What makes a better predicted nanobody against a UspA domain-containing protein

The target is a UspA domain-containing protein from unclassified Alphaproteobacteria, possibly just one domain of it: MTGDVNFPLFMVCIDSQQHESAAISYACQHALASGGRIGLFQTMELDEFQNWATVEDKMKQELREAGEKELWHIAGHIKETYNLIPEFYIEEGMPLDALIRLSAQENLFEIIVSCEKSDLPDYMDVKKVRKLLAPIVFTPEKTI

Starting nanobody, numbered sequentially rather than by an antibody scheme: EVQLVESGGGLVQAGGSLRLSCVASGIDIDGTPHAWYRQPPGNERDWVATILDHLVAAADSVKGRFTVSRDNAKNTLYLQMNSLEPEDTATYYCWDHRDKIWGQGTLVTVSS

Computed backbone of the complex, before any changes:
């Protein structure tokens, strides 16, 4: 049964502009071939609002909701094209720190990052990459 | 060409129930993510719930009281609202995540 947490998770690191990227195509094709799951990963960048808990909580909720709105759009495309329903992972902080944590907690099989991602360097810190418990794959613009 | 038309709003007493409908035309709601939002008087639009296939997510403020569902044969999205409170008073909007289209809204007023 696909989608079970016991099946391999292919995590796509999302830039809000990537709903039709090679990274999504790569991950979905491999999830279909293996009976695996798709995760859509995004970080929230929250700075400077730590002393105003109520206001910060509303800002965090608004940022999360904005991110989820785009992820739902992408999920619709994935469902239409691959008949898969992705899981959402919206995390705070630097992406590799979150991915390291997730790789220890989930059956995370592979992390996929598009080479066209605007924040690509944030995924290439060698010291942090060495701590991942799953391989990371960088997809070029076109993958056949 | 794509349109979303909400209906079912009205005046209801606190503790009551109401079911909203959103009829889509120009698209099939099957397999596309659709959502309900609400705008309380004088406030911003707040997310209420989203549905895609069997997957449902809802805001914490409405979990257990509101249920989103759909009828693909009628191309209609529903929002079942139970245990209504005055704070649920708002204009309720349907949102299509694929085409990024809003409906015109339907007003719900919950009296104490």
């Amino acid at each position: 049964m696909t989608g079970d947490v016991n099946f391999p998770l292919f995590m796509v690191c999302i830039d809000s502009q990537q709903h039709e990227s090679a990274a999504i195509s790569y991950a979905c094709q491999h999830a279909l071939a293996s009976g695996g799951r798709i995760g859509l990963f995004q970080t929230m960048e929250l700075d400077e609002f730590q002393n105003w808990a109520t206001v910060e909580d509303k800002m965090k909720q608004e940022l999360r909701e904005a991110g989820e709105k785009e992820l739902w759009h992408i999920a619709g495309h994935i469902k239409e094209t691959y008949n898969l329903i992705p899981e959402f992972y919206i995390e705070e902080g630097m992406p590799l720190d979150a991915l390291i944590r997730l790789s220890a907690q989930e059956n995370l099989f592979e992390i996929i990052v598009s080479c066209e991602k605007s924040d690509l360097p944030d995924y290439m810190d060698v010291k942090k990459v060495r701590k991942l418990l799953a391989p990371i794959v960088f997809t070029p613009e076109k993958t056949i | 060409e794509v349109q979303l038309v909400e209906s079912g709003g009205g005046l209801v007493q606190a503790g009551g129930s109401l079911r909203l409908s959103c009829v889509a035309s120009g698209i099939d709601i099957d397999g596309t993510p659709h959502a309900w939002y609400r705008q309380p008087p004088g406030n911003e639009r707040d997310w209420v719930a989203t549905i895609l296939d069997h997957l449902v997510a809802a805001a914490d403020s409405v979990k257990g009281r509101f249920t989103v569902s759909r009828d693909n044969a009628k191309n209609t999205l529903y929002l079942q609202m139970n245990s209504l409170e005055p704070e649920d008073t708002a204009t309720y909007y349907c949102w299509d995540h694929r085409d990024k289209i809003w409906g015109q809204g339907t007003l719900v007023t919950v009296s104490s």

All structures and outcomes here came from a model's prediction of the interface, and none was measured in a lab.

1. L52V/H97R gave a poorer predicted binder than the starting design, which remained the parent sequence. In the parent, Leu52 of CDR2 lay against Trp72, Ala75 and Lys79 on a target helix. His97 of CDR3 packed against target Lys69 and Trp72, hydrogen-bonded to the Lys69 backbone, and used its own backbone to bond to target His73. The variant could not be placed reliably. Valine has less reach than leucine, and arginine trades a ring for a flexible positive chain beside a target lysine, so either replacement could have been responsible.

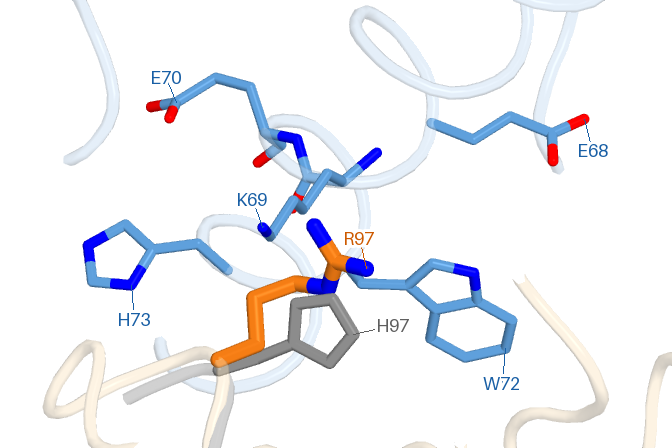
H97R overlaid on the parent's pose near target Lys69, Trp72 and His73, with the old side chain gray, the new one orange and target residues blue. These views use one predicted model apiece and draw its polar contacts as dashes; the discussion ignores those that don't recur across predictions.

2. With P33A, predicted binding was much weaker. Pro33 in CDR1 had rested on target Trp72 and Gly76, whereas the alanine variant had no dependable binding pose. Glycine leaves an open patch on a helix that a proline ring can cover, and proline also stiffens its own loop. Alanine probably gave up both benefits.

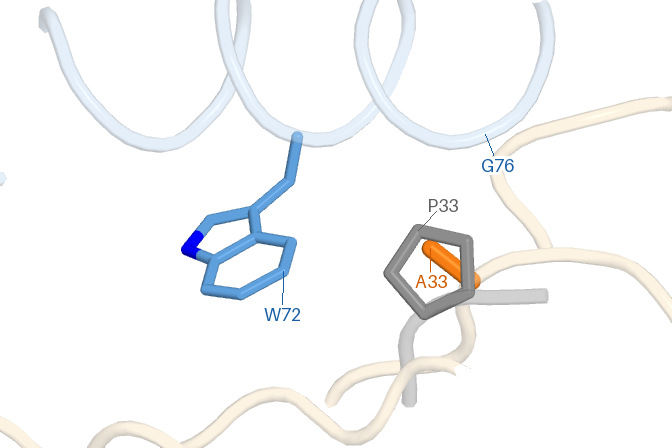
P33A beside target Trp72 and Gly76.

3. H97E was predicted to be harmful. Glutamate might look like a good partner for target Lys69, but the model found no convincing arrangement for this variant. The histidine had packed against both that lysine and target Trp72, which suggests that a flat ring was worth more here than an opposite charge.

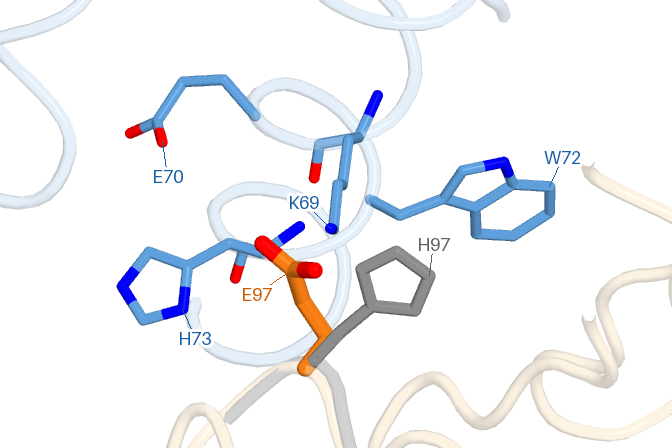
H97E on the parent's pose, with target Lys69, Glu70, Trp72 and His73.

4. L52F/D53V made a far poorer predicted binder. In the parent's CDR2, Leu52 sat against the target helix, while Asp53 formed a salt bridge with target Lys79 and touched Ile85 in a target loop. The variant's position on the target was uncertain. Phenylalanine may have been too bulky for the leucine's space, and valine cannot form a salt bridge, but the two effects could not be separated.

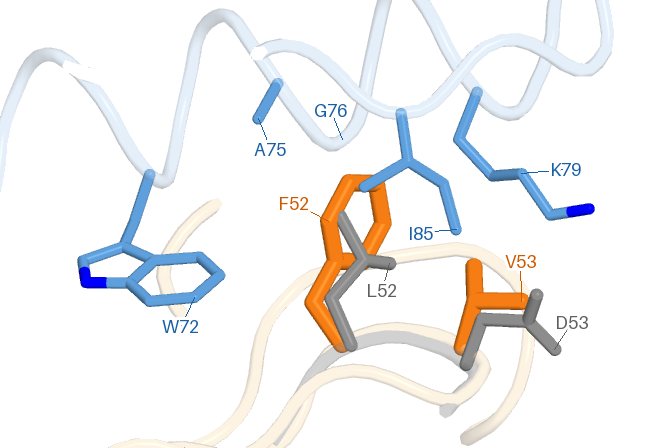
L52F/D53V superimposed on the parent's pose, around target Trp72, Ala75, Lys79 and Ile85.

5. K100E was predicted to be harmless but no help, so it was not kept. Lys100 in CDR3 had formed a salt bridge with target Glu70 and leaned on target His73, while the glutamate made no consistent contact. Elsewhere, binder Asp53 lost its hold on target Lys79, and binder Trp95 left target Lys69. In return, binder Leu52 and His54 packed against target Ile85, and binder Leu55 reached Phe88 on a target strand. The gains apparently balanced the losses.

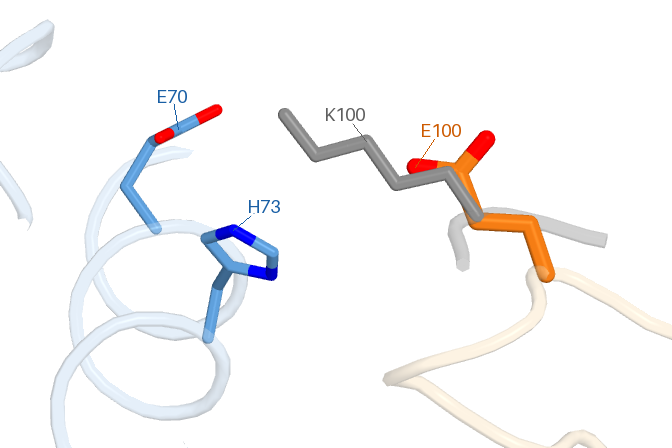
K100E with target Glu70 and His73.

6. Predicted binding was far weaker after T50L/L55I. Both CDR2 residues had packed against target Trp72, with Leu55 also touching target Ile85, and the variant yielded no trustworthy pose. Leucine is larger than threonine, and isoleucine branches closer to the backbone than leucine. Either could have disturbed the fit around the tryptophan.

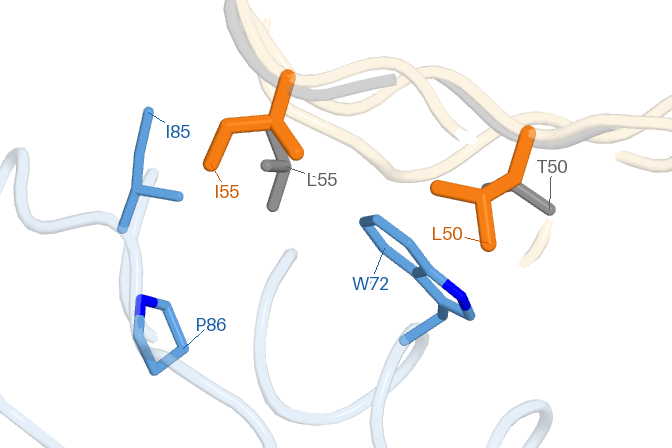
T50L/L55I laid over the parent's pose, next to target Trp72, Ile85 and Pro86.

7. R98Q was predicted to be very harmful. Arg98 in CDR3 had only grazed target His73 and Glu80, yet with glutamine the model could not settle on a pose. Such light contacts do not explain the loss, though the positive charge near Glu80 may have mattered.

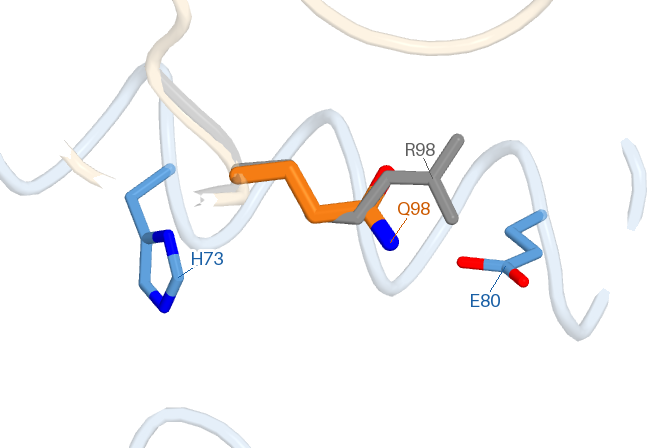
R98Q set on the parent's pose, with target His73 and Glu80.

8. P33L/H97Y was a much poorer predicted binder. The replacements removed the CDR1 proline that covered target Trp72 and Gly76, and enlarged the CDR3 ring that lay against target Lys69 and Trp72. No reliable complex emerged. The P33A result made losing the proline a plausible cause, but this pair could not show what tyrosine did by itself.

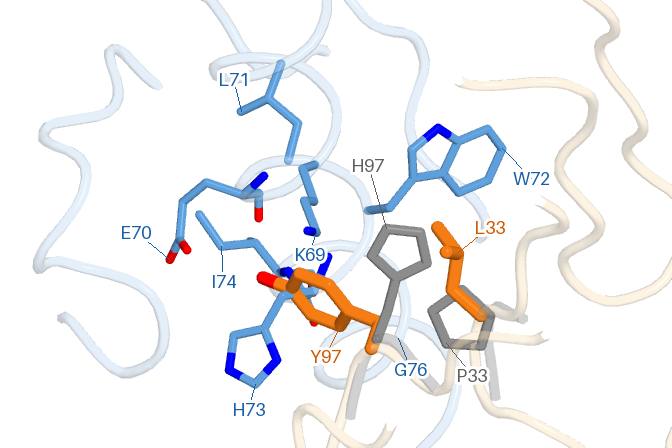
P33L/H97Y overlaid on the parent's pose, with target residues including Lys69, Trp72, His73 and Gly76.

9. For P33F/W95F, predicted binding was weaker. Binder Pro33 had sat on target Trp72 and Gly76, and Trp95 in CDR3 had packed against target Lys69. The variant's pose was too uncertain to read new contacts from. Phenylalanine lacks proline's backbone constraint and offers a lysine less surface than tryptophan does, so both replacements may have contributed.

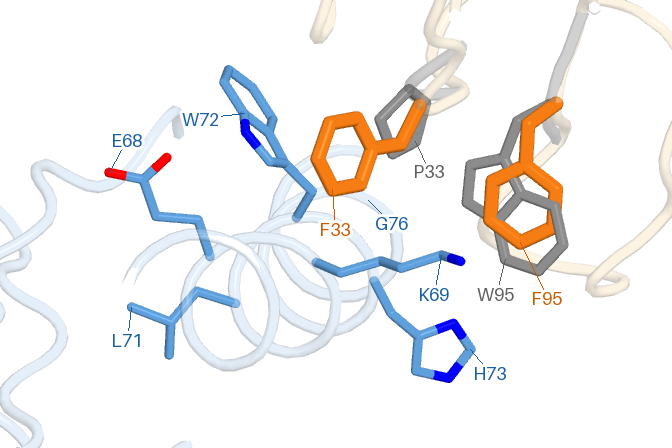
P33F/W95F placed on the parent's pose, near target Lys69, Trp72 and Gly76.

10. H54M made predicted binding much weaker. His54 in CDR2 had only brushed target Ile85, and methionine would seem a reasonable neighbor for that hydrophobic side chain. Even so, the variant found no well-defined pose. The contacts offer no explanation, although histidine may have helped shape the CDR2 turn.

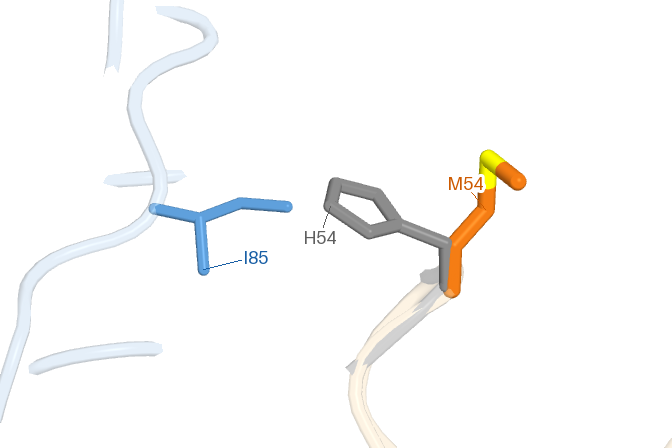
H54M on the parent's pose beside target Ile85.

11. L52I was predicted to be strongly harmful. Binder Leu52 had fitted against target Trp72, Ala75 and Lys79, but its isomer left the model unsure where the nanobody belonged. Since the two residues match in size and are similarly hydrophobic, the likely issue was shape.

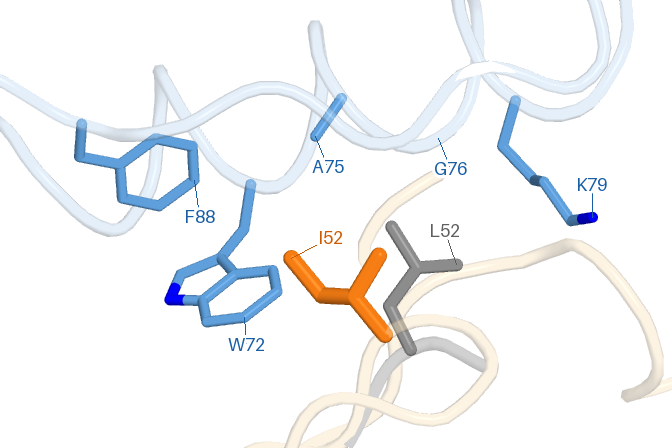
L52I superimposed on the parent's pose, among target Trp72, Ala75, Gly76, Lys79 and Phe88.

12. L52M/R98D produced a far poorer predicted binder, without a credible pose. Methionine put a flexible, unbranched chain where the binder's leucine had met target Trp72, Ala75 and Lys79. Aspartate reversed the binder's charge at position 98, close to target Glu80. Both positions had already proved sensitive to single replacements, so neither could be singled out.

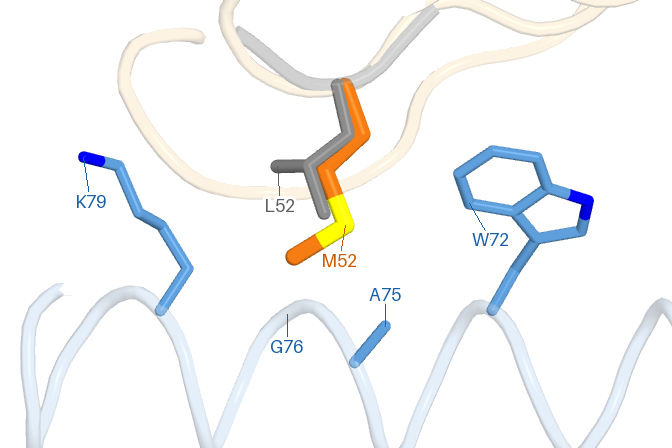
L52M laid over the parent's pose, with target Trp72, Ala75, Gly76 and Lys79.

13. G31N/H97Y gave a better predicted binder and became the new parent sequence. Gly31 in CDR1 had lightly touched target Gly76 and Lys79, and asparagine extended that faint contact to target Glu80. Binder Tyr97 kept the histidine's packing against target Lys69 and Trp72 and its backbone hydrogen bond to target His73, but dropped the bond to the Lys69 backbone. A broader ring may suit this surface, and an amide may suit the charged residues farther along the helix, though neither replacement was tested alone. Tyrosine was evidently acceptable here, which cast more suspicion on P33L in variant 8.

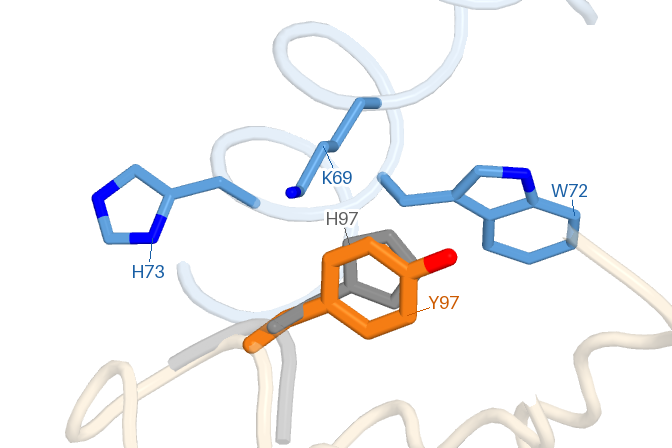
H97Y against target Lys69, Trp72 and His73.

14. Y97N made predicted binding far weaker than that of the new parent. The binder's tyrosine had lain across target Lys69 and Trp72, and with asparagine the pose became unreliable. Asparagine can form hydrogen bonds but offers little packing surface. Together with the histidine, glutamate and arginine variants, this pointed to a need for an aromatic ring at position 97.

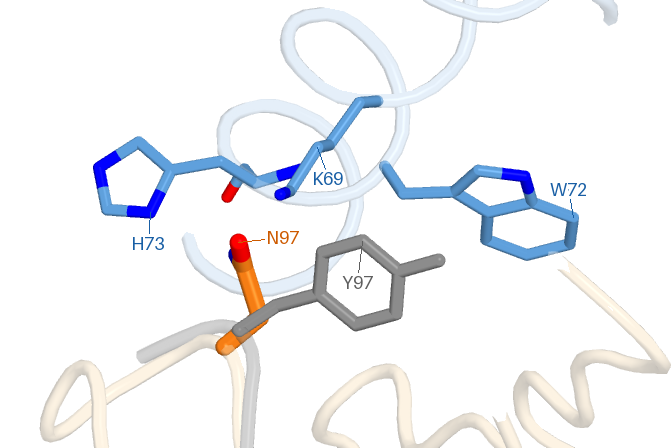
Y97N overlaid on the parent's pose, with target Lys69, Trp72 and His73.

15. K100E, made in the new parent, was predicted to be helpful and was carried forward. Binder Lys100 now only skimmed target His73, and glutamate did the same. Binder Leu55 gained packing against target Phe88, while binder Asp53 stopped packing on target Lys79 and binder Tyr97 lost its backbone hydrogen bond to His73. These shifts do not clearly explain the gain. Unlike in variant 5, however, the lysine had no salt bridge to give up, which may be why the same replacement fared differently.

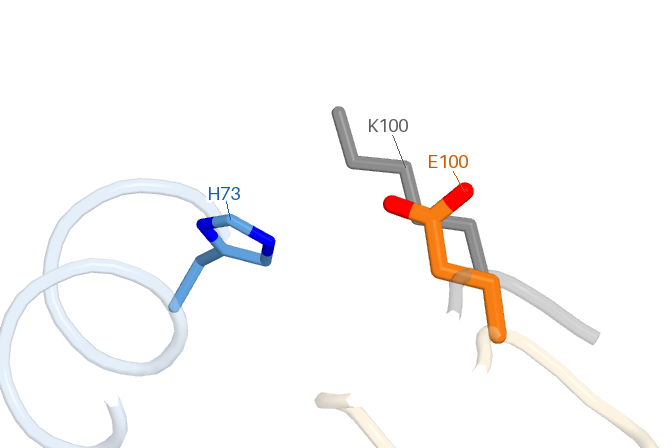
K100E next to target His73.

16. With T32H/L55K, predicted binding was stronger, and both replacements joined the parent sequence. Thr32 in CDR1 had made no lasting contact, whereas histidine packed against target Glu80. A salt bridge that binder Arg98 had formed with Glu80 in the parent disappeared. Binder Lys55 kept the leucine's contacts with target Trp72, Ile85 and Phe88, probably because its long hydrocarbon stem can pack while its charged tip stays exposed. The new histidine contact is a tempting explanation, but the credit belongs to the pair.

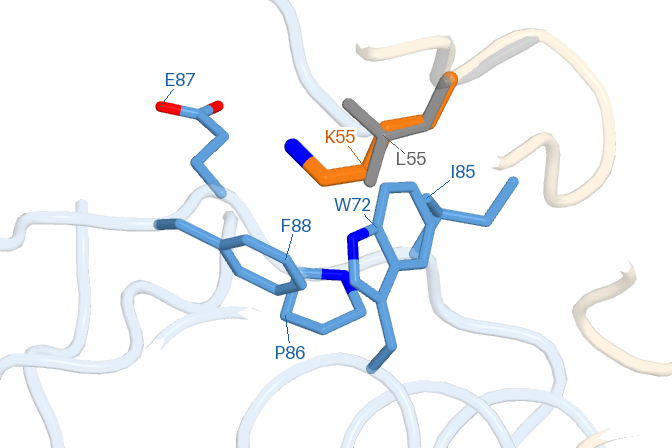
L55K with target Trp72, Ile85, Pro86, Glu87 and Phe88.

17. L52I in this parent was predicted to be very harmful and was not kept. Binder Ile52 retained the leucine's contacts with target Trp72, Ala75 and Lys79 and added target Ile85, but the nanobody shifted. Its Pro33 left target Trp72 and picked up Lys79 and Glu80, and its His32 hydrogen-bonded to Glu80. Binder Asn31 lost a hydrogen bond to target Lys79, and framework Trp47 lost contact with target Glu65. Isoleucine's branching seems to have forced a poorer overall fit, despite the added contacts.

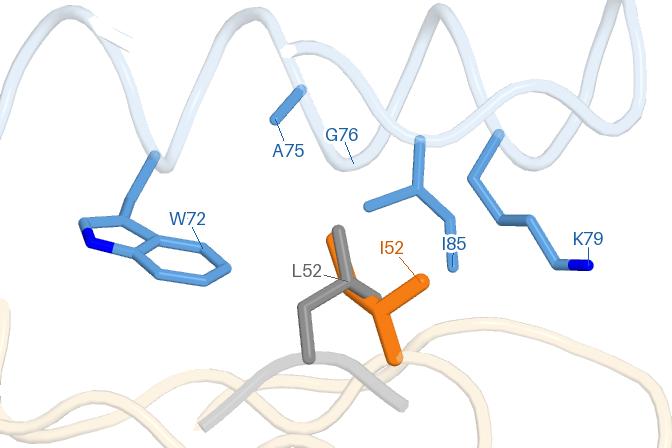
L52I among target Trp72, Ala75, Gly76, Lys79 and Ile85.

18. D53Y/K55E was a much poorer predicted binder, and the parent sequence stood. Binder Asp53 had packed against target Lys79 and Ile85, and binder Lys55 against target Trp72, Ile85 and Phe88. The variant could not be positioned with any certainty. Tyrosine added bulk and removed a negative charge beside Lys79, while glutamate offered less hydrocarbon than lysine or leucine for the hydrophobic patch. Either could account for the loss.

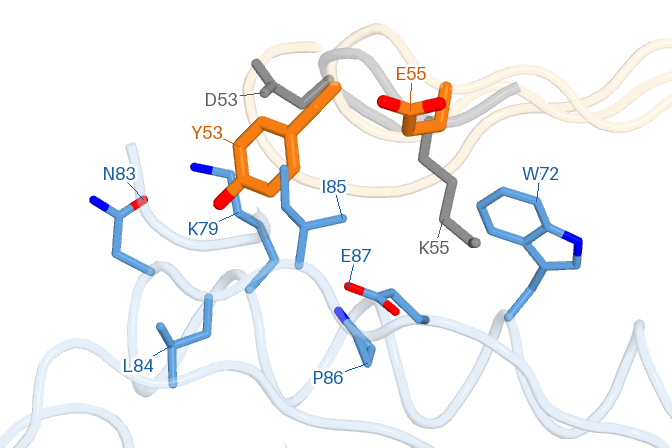
D53Y/K55E on the parent's pose, with target residues including Trp72, Lys79, Ile85 and Glu87.

The best design overall was variant 16, carrying G31N/T32H/L55K/H97Y/K100E. It was a far better predicted binder than the starting nanobody, and its interface was modelled with confidence.

Final sequence: EVQLVESGGGLVQAGGSLRLSCVASGIDIDNHPHAWYRQPPGNERDWVATILDHKVAAADSVKGRFTVSRDNAKNTLYLQMNSLEPEDTATYYCWDYRDEIWGQGTLVTVSS

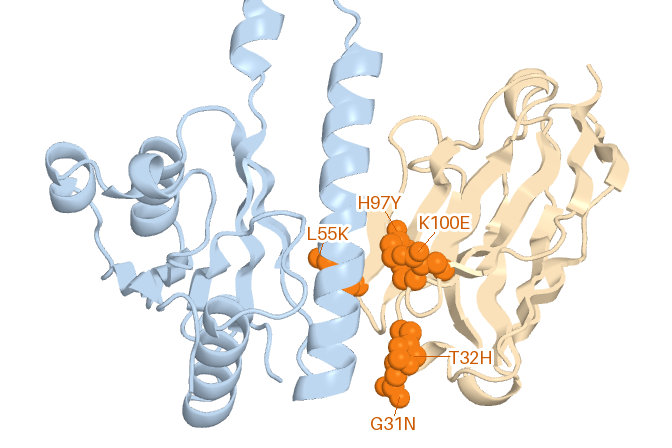
The whole final complex, with the target pale blue, the binder pale orange and the side chains that differ from the start as orange spheres.

The predictions favored a binder that closely surrounded target Trp72, using Pro33, Thr50, Leu52, Lys55 and Tyr97. Position 33 did best as proline, lying over target Gly76, and position 52 as leucine, reaching target Ala75 and Lys79. Position 97 favored an aromatic ring against target Lys69, Trp72 and His73. At position 55, leucine or lysine could span target Trp72, Ile85 and Phe88.

Around that core, the favored binder met target Lys79 and Glu80 with polar side chains at Asn31, His32 and Asp53, touched target Ile85 with His54, and rested framework Trp47 on target Glu65. Glutamate at binder position 100 helped once the lysine there was no longer in a salt bridge. The predictions argued against replacing the binder's Pro33 or Leu52, even conservatively, and against losing the ring at position 97. They also warned against treating binder His54 and Arg98 as free to change merely because their starting contacts looked slight.